# Shaping a minibinder for the ribonuclease VapC

The target is VapC from a Chloroflexia bacterium, a member of a ribonuclease family known from bacterial toxin-antitoxin systems. The site is a mostly helical surface, approached here by a 75-residue minibinder.

Target sequence: MTDEIAFIDSNVLIYHLVQPDHPHSAPSTALLARVRAGKERAYLASTVIAECAFVCARVYGTDNRHIASALQEILSYSGVRTDHPEALVAALDLWGTQGPLSFADCFHLALAKQLGMTRIYTFDRKMDCYPGVERIEPR

Starting binder: SKSERLAEKLEDLADMGIDPNKIEALLKAYLEGPEAFAKQLQELIKAAEKQGVSRMELFEALEEVLDEFEKELNN

Here is the predicted structure of the unmutated complex.
Amino acid sequence: MTDEIAFIDSNVLIYHLVQPDHPHSAPSTALLARVRAGKERAYLASTVIAECAFVCARVYGTDNRHIASALQEILSYSGVRTDHPEALVAALDLWGTQGPLSFADCFHLALAKQLGMTRIYTFDRKMDCYPGVERIEPR
Amino acid sequence: SKSERLAEKLEDLADMGIDPNKIEALLKAYLEGPEAFAKQLQELIKAAEKQGVSRMELFEALEEVLDEFEKELNN
């Protein structure tokens, strides 16, 4: 058992979640089981979660709610660390409702709210639809 | 119009410095299937990194392109 934390790339999550017949799926699942048990420590960056959400939903056609639930479970593993745990969970909740926002937009909203920000500068009008945040178009 | 919206989203990616040929390859791969798409996506991620475009920015832009592309295919 090592005290060191290792970065887990998005393809490990993708093999595990949506490619059960791929030869990399079983080793990916085994690694994640060790991380769940706290036998290994892993870093799951917000960019890795974003890539996984995008690929599983848009490429493999998996339902957003299912992907969000699976990623939230993985983020809860005792061996997992991440840069924005509360914002990621909130983003996955919002994204799982299958509204018009991409995962990236959901994450930016969740992170802004977590940090106490109520104003977001963007050219993206889809942000107008969300309560608690004022969209401001740069001038 | 639908064609104009797709063209606008493709232009947004080009304005970020992403090679239009790589975007075209990605859309073609989208129609071929998930393995082809994943391969072309890795090429796009590399290209975006060279231009200083974050993965989060790239995925947000690609979501918009794919949304408009699917509308073209379905109508």

The site combines nonpolar and aromatic target residues, including A50, F54, V59 and F107, with charged ones such as E51, R58, D105 and D124. The binder meets them with its third and fourth helices.

All structures and binding effects here are a prediction model's estimates, not measurements. Each variant is built from and compared with the reference, the best design so far.

## The nonpolar face around target F54 and F107

Problem: Binder F37 rests against target F54 and V59, and binder L66 against F54 and R58. What do F37I and L66K do?

Solution: The variant scores below the reference, and no reliable pose emerges. Shrinking an aromatic side chain and placing a charge beside target F54 could each weaken the packing.

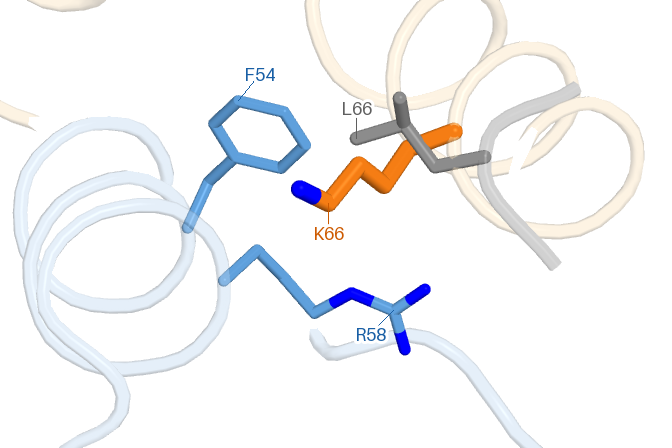
L66K beside target F54 and R58, with the old side chain gray, the new one orange and target residues blue. Only one of the repeated predictions is pictured each time, with dashes for its possible hydrogen bonds; a bond that most other predictions lack is treated as absent in the text.

Problem: Binder M56 nestles among target T47, A50, A104 and F107. What happens when M56A joins L66F, at the position touching target F54 and R58?

Solution: Predicted binding is far worse, and the binder's placement is uncertain. Alanine probably leaves space that methionine fills, though the larger ring at 66 may also crowd its neighbors.

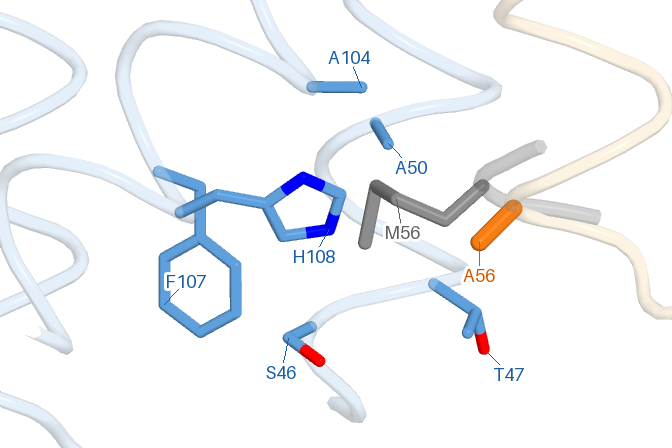
M56A among target T47, A50, A104 and F107.

Problem: Binder P34 lies against target V59 and Y60, while M56 reaches toward target A104 and F107. How does the pair P34E and M56E fare?

Solution: It underperforms badly in silico, with no dependable pose. Both edits bring carboxylates to largely nonpolar surfaces, where the cost of shedding water probably goes unpaid.

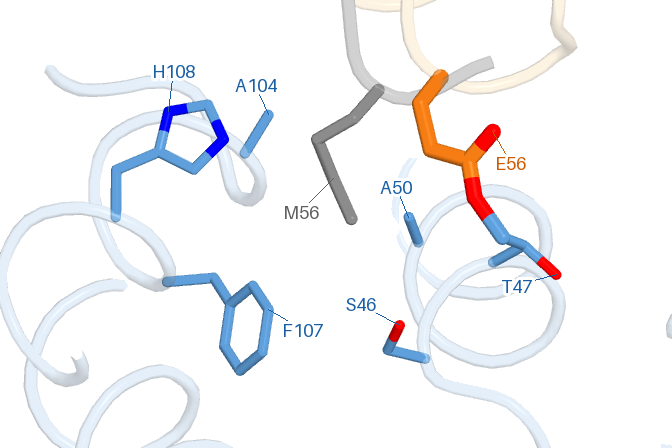
M56E near target A50, A104 and F107.

Problem: Binder L41 touches target F54, and binder F59 spans A50, E51 and F54. What follows from L41M with F59D?

Solution: By the model, this variant is far less likely to bind. Its pose is unresolved, but F59D is the likelier cause, since it removes a broad ring and puts an acid near target E51.

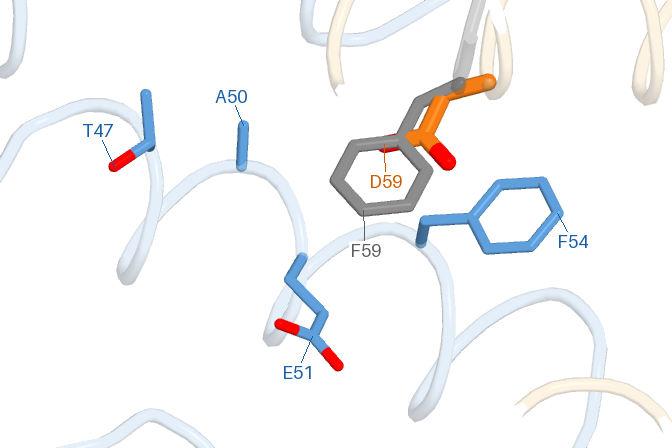
F59D beside target A50, E51 and F54.

## The charged rim and the V59 edge

Problem: Binder E60 sits near two other acids, target D105 and D124. Binder P34 contacts target V59 and Y60, and binder I45 grazes E51. What comes of P34T, I45A and E60T?

Solution: The variant is predicted to bind worse and cannot be placed reliably. Any relief from removing the acid may be outweighed by lost packing at 34 or 45.

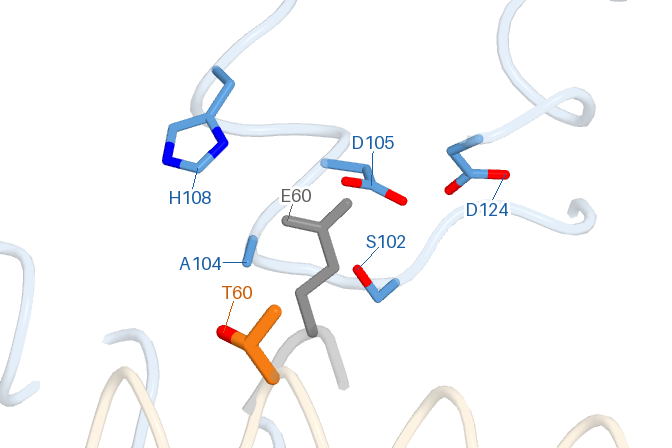
E60T near target A104, D105 and D124.

Problem: Binder D67 forms a salt bridge with target R58. What if D67Y is combined with P34F, by target V59 and Y60, and E60Y, by D105 and D124?

Solution: The trio scores far below the reference, without a trustworthy pose. Three bulky rings may be hard to accommodate, and tyrosine cannot replace the charge that pairs with R58.

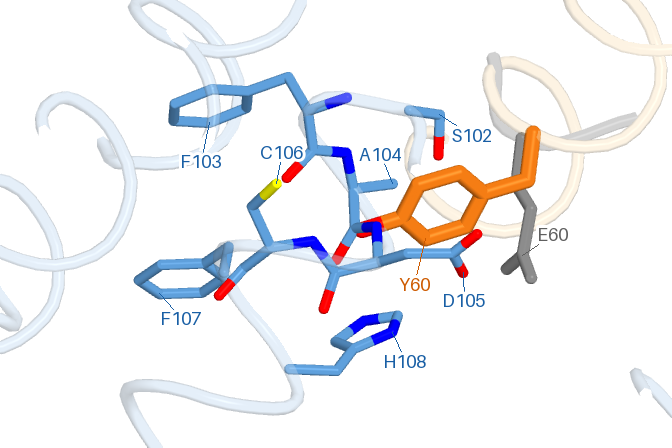
E60Y near target S102, A104 and D105, with the variant overlaid on the reference pose.

Problem: Binder E63 and L66 both lean on target F54 and R58, and E63 also pairs with the arginine's charge. What is the effect of E63I and L66F?

Solution: Binding becomes far less likely, by the model, and no clear arrangement appears. Isoleucine cannot form the salt bridge, which may matter, but its effect is inseparable from that of L66F.

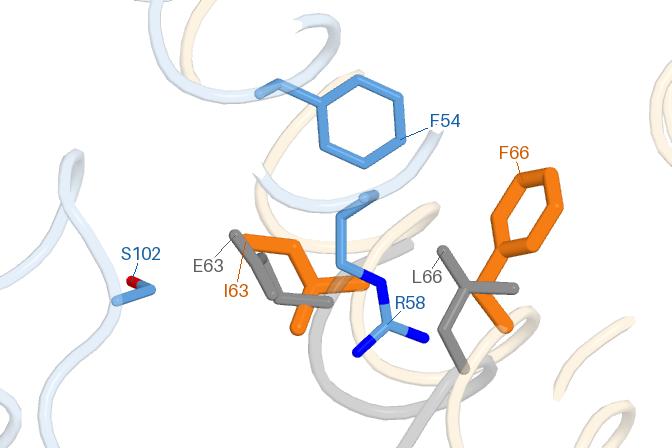
E63I and L66F around target F54, R58 and S102.

Problem: Binder E63 contacts target F54 and R58, while E64 lies near the like charge of target D124. What happens when E63D and E64D shorten both acids?

Solution: The variant outperforms the starting design in silico and becomes the reference. Binder D63 keeps the F54 contact and R58 salt bridge and also touches target S102, while binder D64 forms a salt bridge with target K126. The shorter side chains seem to position the same charges better, though neither edit is tested alone.

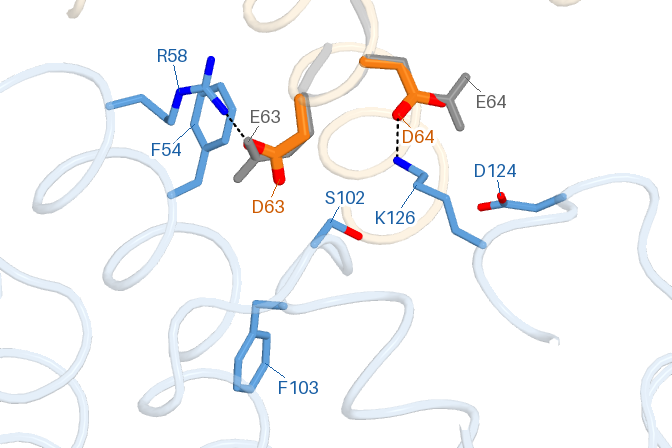
E63D and E64D with target F54, R58, S102, D124 and K126.

Problem: Binder P34 still meets target V59 and Y60, and binder L66 meets F54 and R58. Where do P34Y and L66H lead?

Solution: This pair is predicted to bind far worse, and its pose is uncertain. Tyrosine may not fit where compact proline does, and histidine is a more polar partner for F54 than leucine.

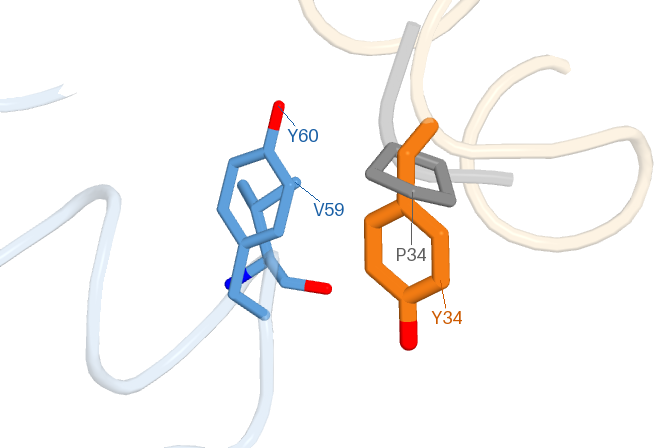
P34Y beside target V59 and Y60, with the variant overlaid on the reference pose.

Problem: Binder R55 touches target T47 and forms a salt bridge with E51. Binder E60 presses against target A104 and D105, with D124 also close. What do R55M and E60S change?

Solution: The variant is more likely to bind, by the model, and both edits carry forward. M55 keeps the T47 contact without the salt bridge, S60 hydrogen-bonds to D105, and binder D67 gains a salt bridge with target K126. Trading repulsion for a hydrogen bond is a plausible explanation, although R55M may contribute.

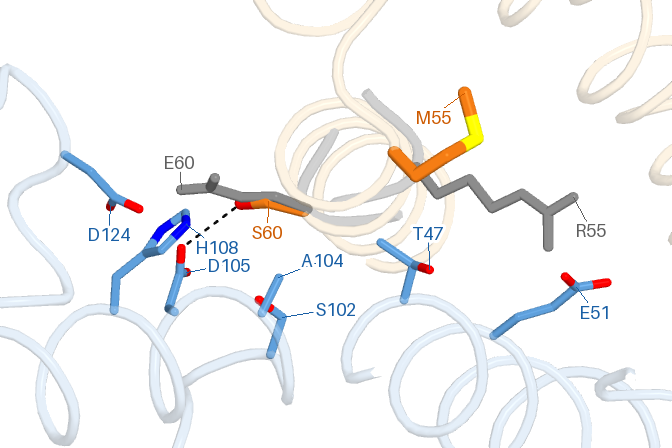
E60S and R55M with target T47, E51, D105 and D124.

Problem: Binder D63 touches target F54 and S102 and pairs with R58, while binder D67 pairs with R58 and K126. How do D63L and D67W perform?

Solution: They underperform by a wide margin in silico, leaving no reliable pose. Removing both acids probably deprives the target's positive charges of partners that nonpolar bulk cannot replace.

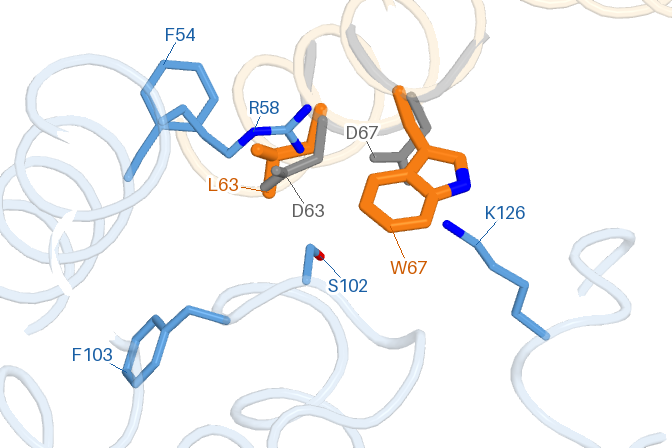
D63L and D67W near target F54, R58 and K126, with the variant overlaid on the reference pose.

## The central target helix and its neighbors

Problem: Binder L41 touches target F54, binder F59 covers A50, E51 and F54, and binder D67 bridges R58 and K126. What results from L41M, F59T and D67E?

Solution: The variant scores far below the reference. M41 and T59 both touch F54, but T59 misses A50 and E51, and E67 retains only the K126 bridge. Binder M55 gains contact with target E51, apparently too little to compensate. Losing the ring at 59 is a likely cause, although both variants that remove it also carry L41M.

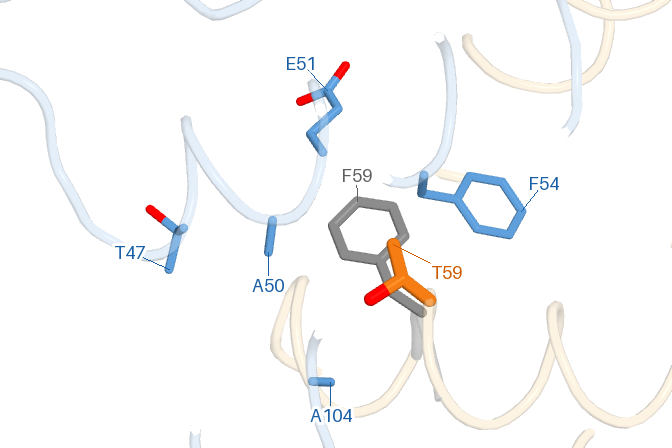
F59T beside target A50, E51 and F54.

Problem: Binder Q42 just brushes target E51, and M56 now sits against target S46, A50, A104 and F107. What about Q42F with M56Q?

Solution: Predicted binding is much worse, with no well-defined placement. Glutamine is close to methionine in length, so its polar tip may be the difficulty, though the new ring at 42 could also interfere.

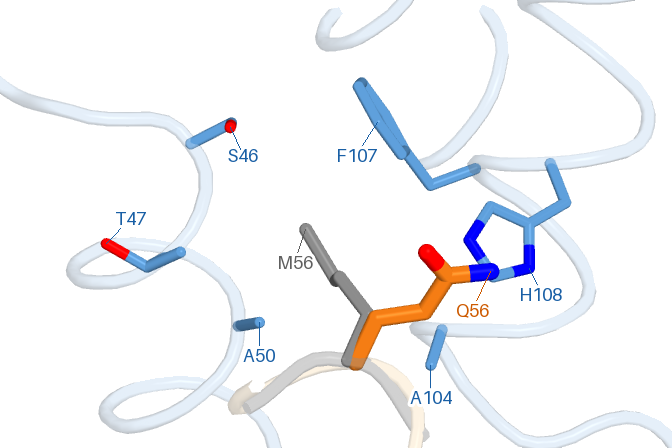
M56Q among target S46, A50, A104 and F107, with the variant overlaid on the reference pose.

Problem: Binder A38, Q40 and E72 make no consistent contact with the target. What do A38L, Q40E and E72V do?

Solution: The variant is predicted to bind better and becomes the reference. L38 reaches target V55, while E40 and V72 still lack a regular partner, and binder D67 loses its bridge to target K126. Extending the nonpolar interface probably helps, but indirect effects of the other two edits remain possible.

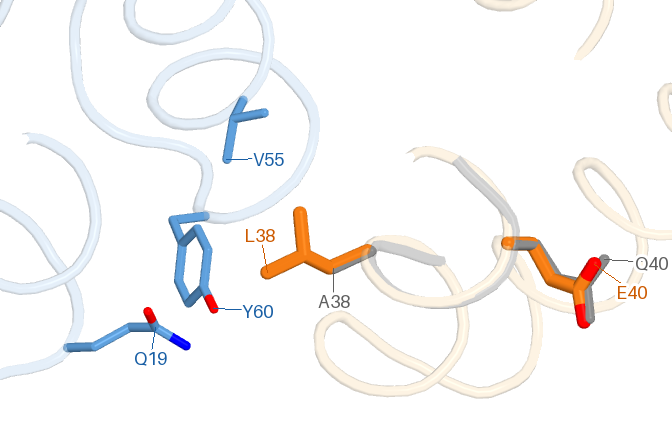
A38L and Q40E with target Q19, V55 and Y60.

Problem: Binder F37 now rests on target V59, binder M56 contacts S46, A50, A104 and F107, and binder E57 has no lasting contact. How do F37I, M56I and E57D compare?

Solution: The variant scores about level with the reference, which stays in place. I37 keeps the V59 contact, I56 meets target A104 and H108, and D57 skims H108. Binder Y30 also settles against target R58 and hydrogen-bonds to its backbone. Another sizable nonpolar residue seems tolerable at 56, although the added contacts could mask a cost.

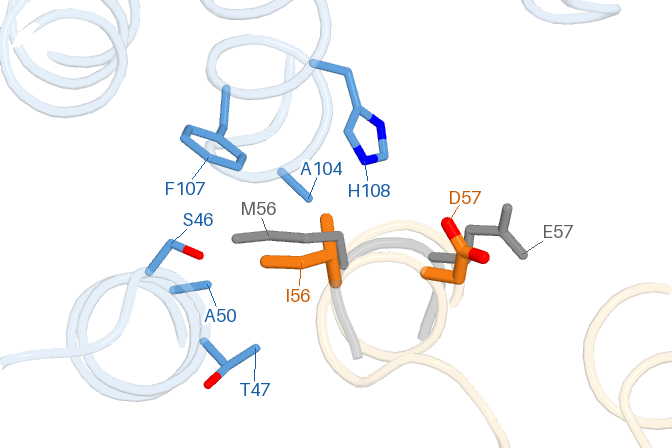
M56I and E57D near target A50, A104, F107 and H108.

Problem: Binder L62 and L66 both contact target F54, and L66 also lies along target R58. What is the result of L62P with L66E?

Solution: By the model, the variant is far less likely to bind, and it has no convincing pose. Proline probably disrupts the fourth helix, while glutamate may suit F54 poorly despite the nearby arginine.

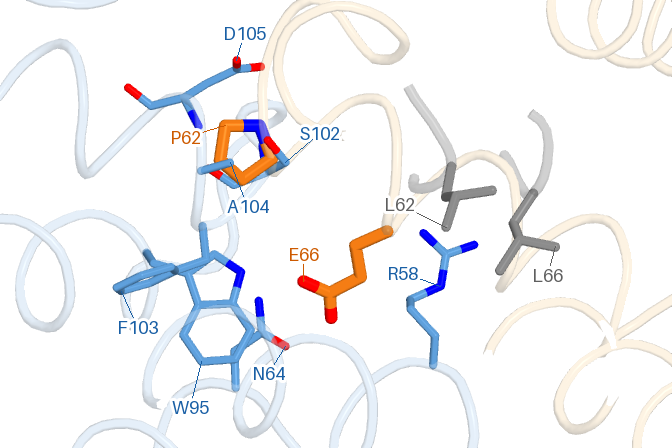
L66E and L62P with target R58, S102 and F103, with the variant overlaid on the reference pose.

## The whole interface

The best design carries A38L, Q40E, R55M, E60S, E63D, E64D and E72V. It is predicted to bind far better than the starting binder, and its interface is modelled with confidence.

Final binder: SKSERLAEKLEDLADMGIDPNKIEALLKAYLEGPEAFLKELQELIKAAEKQGVSMMELFSALDDVLDEFEKVLNN

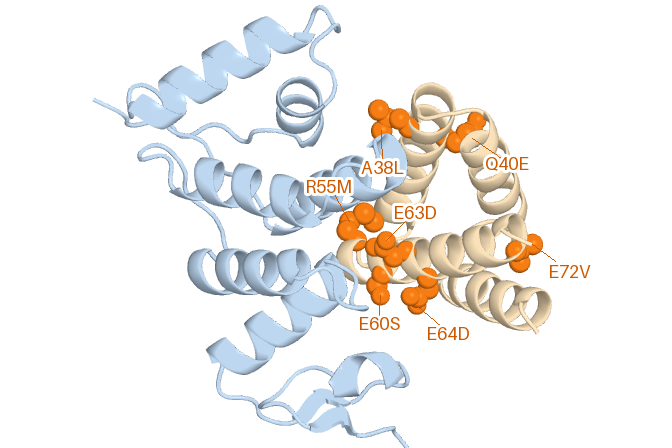
The final complex, with the target pale blue, the binder pale orange and side chains that differ from the start as orange spheres.

The predictions favor nonpolar cover for target F54, supplied by binder L41, F59, L62 and L66. They also favor a sizable nonpolar side chain at binder position 56, methionine or perhaps isoleucine. Binder P34, F37 and L38 extend this surface across target V55, V59 and Y60, while binder Q42 and I45 meet target E51.

Around that center, the favored pattern matches the target's charges. Binder D63, D67 and E70 pair with target R58, and binder D64 reaches K126 while remaining near D124. A small, neutral serine at binder position 60 offers target D105 a hydrogen bond.

Because the edits come in groups, the cautions are inferences. The predictions disfavor variants that put small or polar residues at 56 or 59, replace P34 or L66, introduce proline at 62, or exchange the acids facing target R58 for nonpolar or aromatic bulk.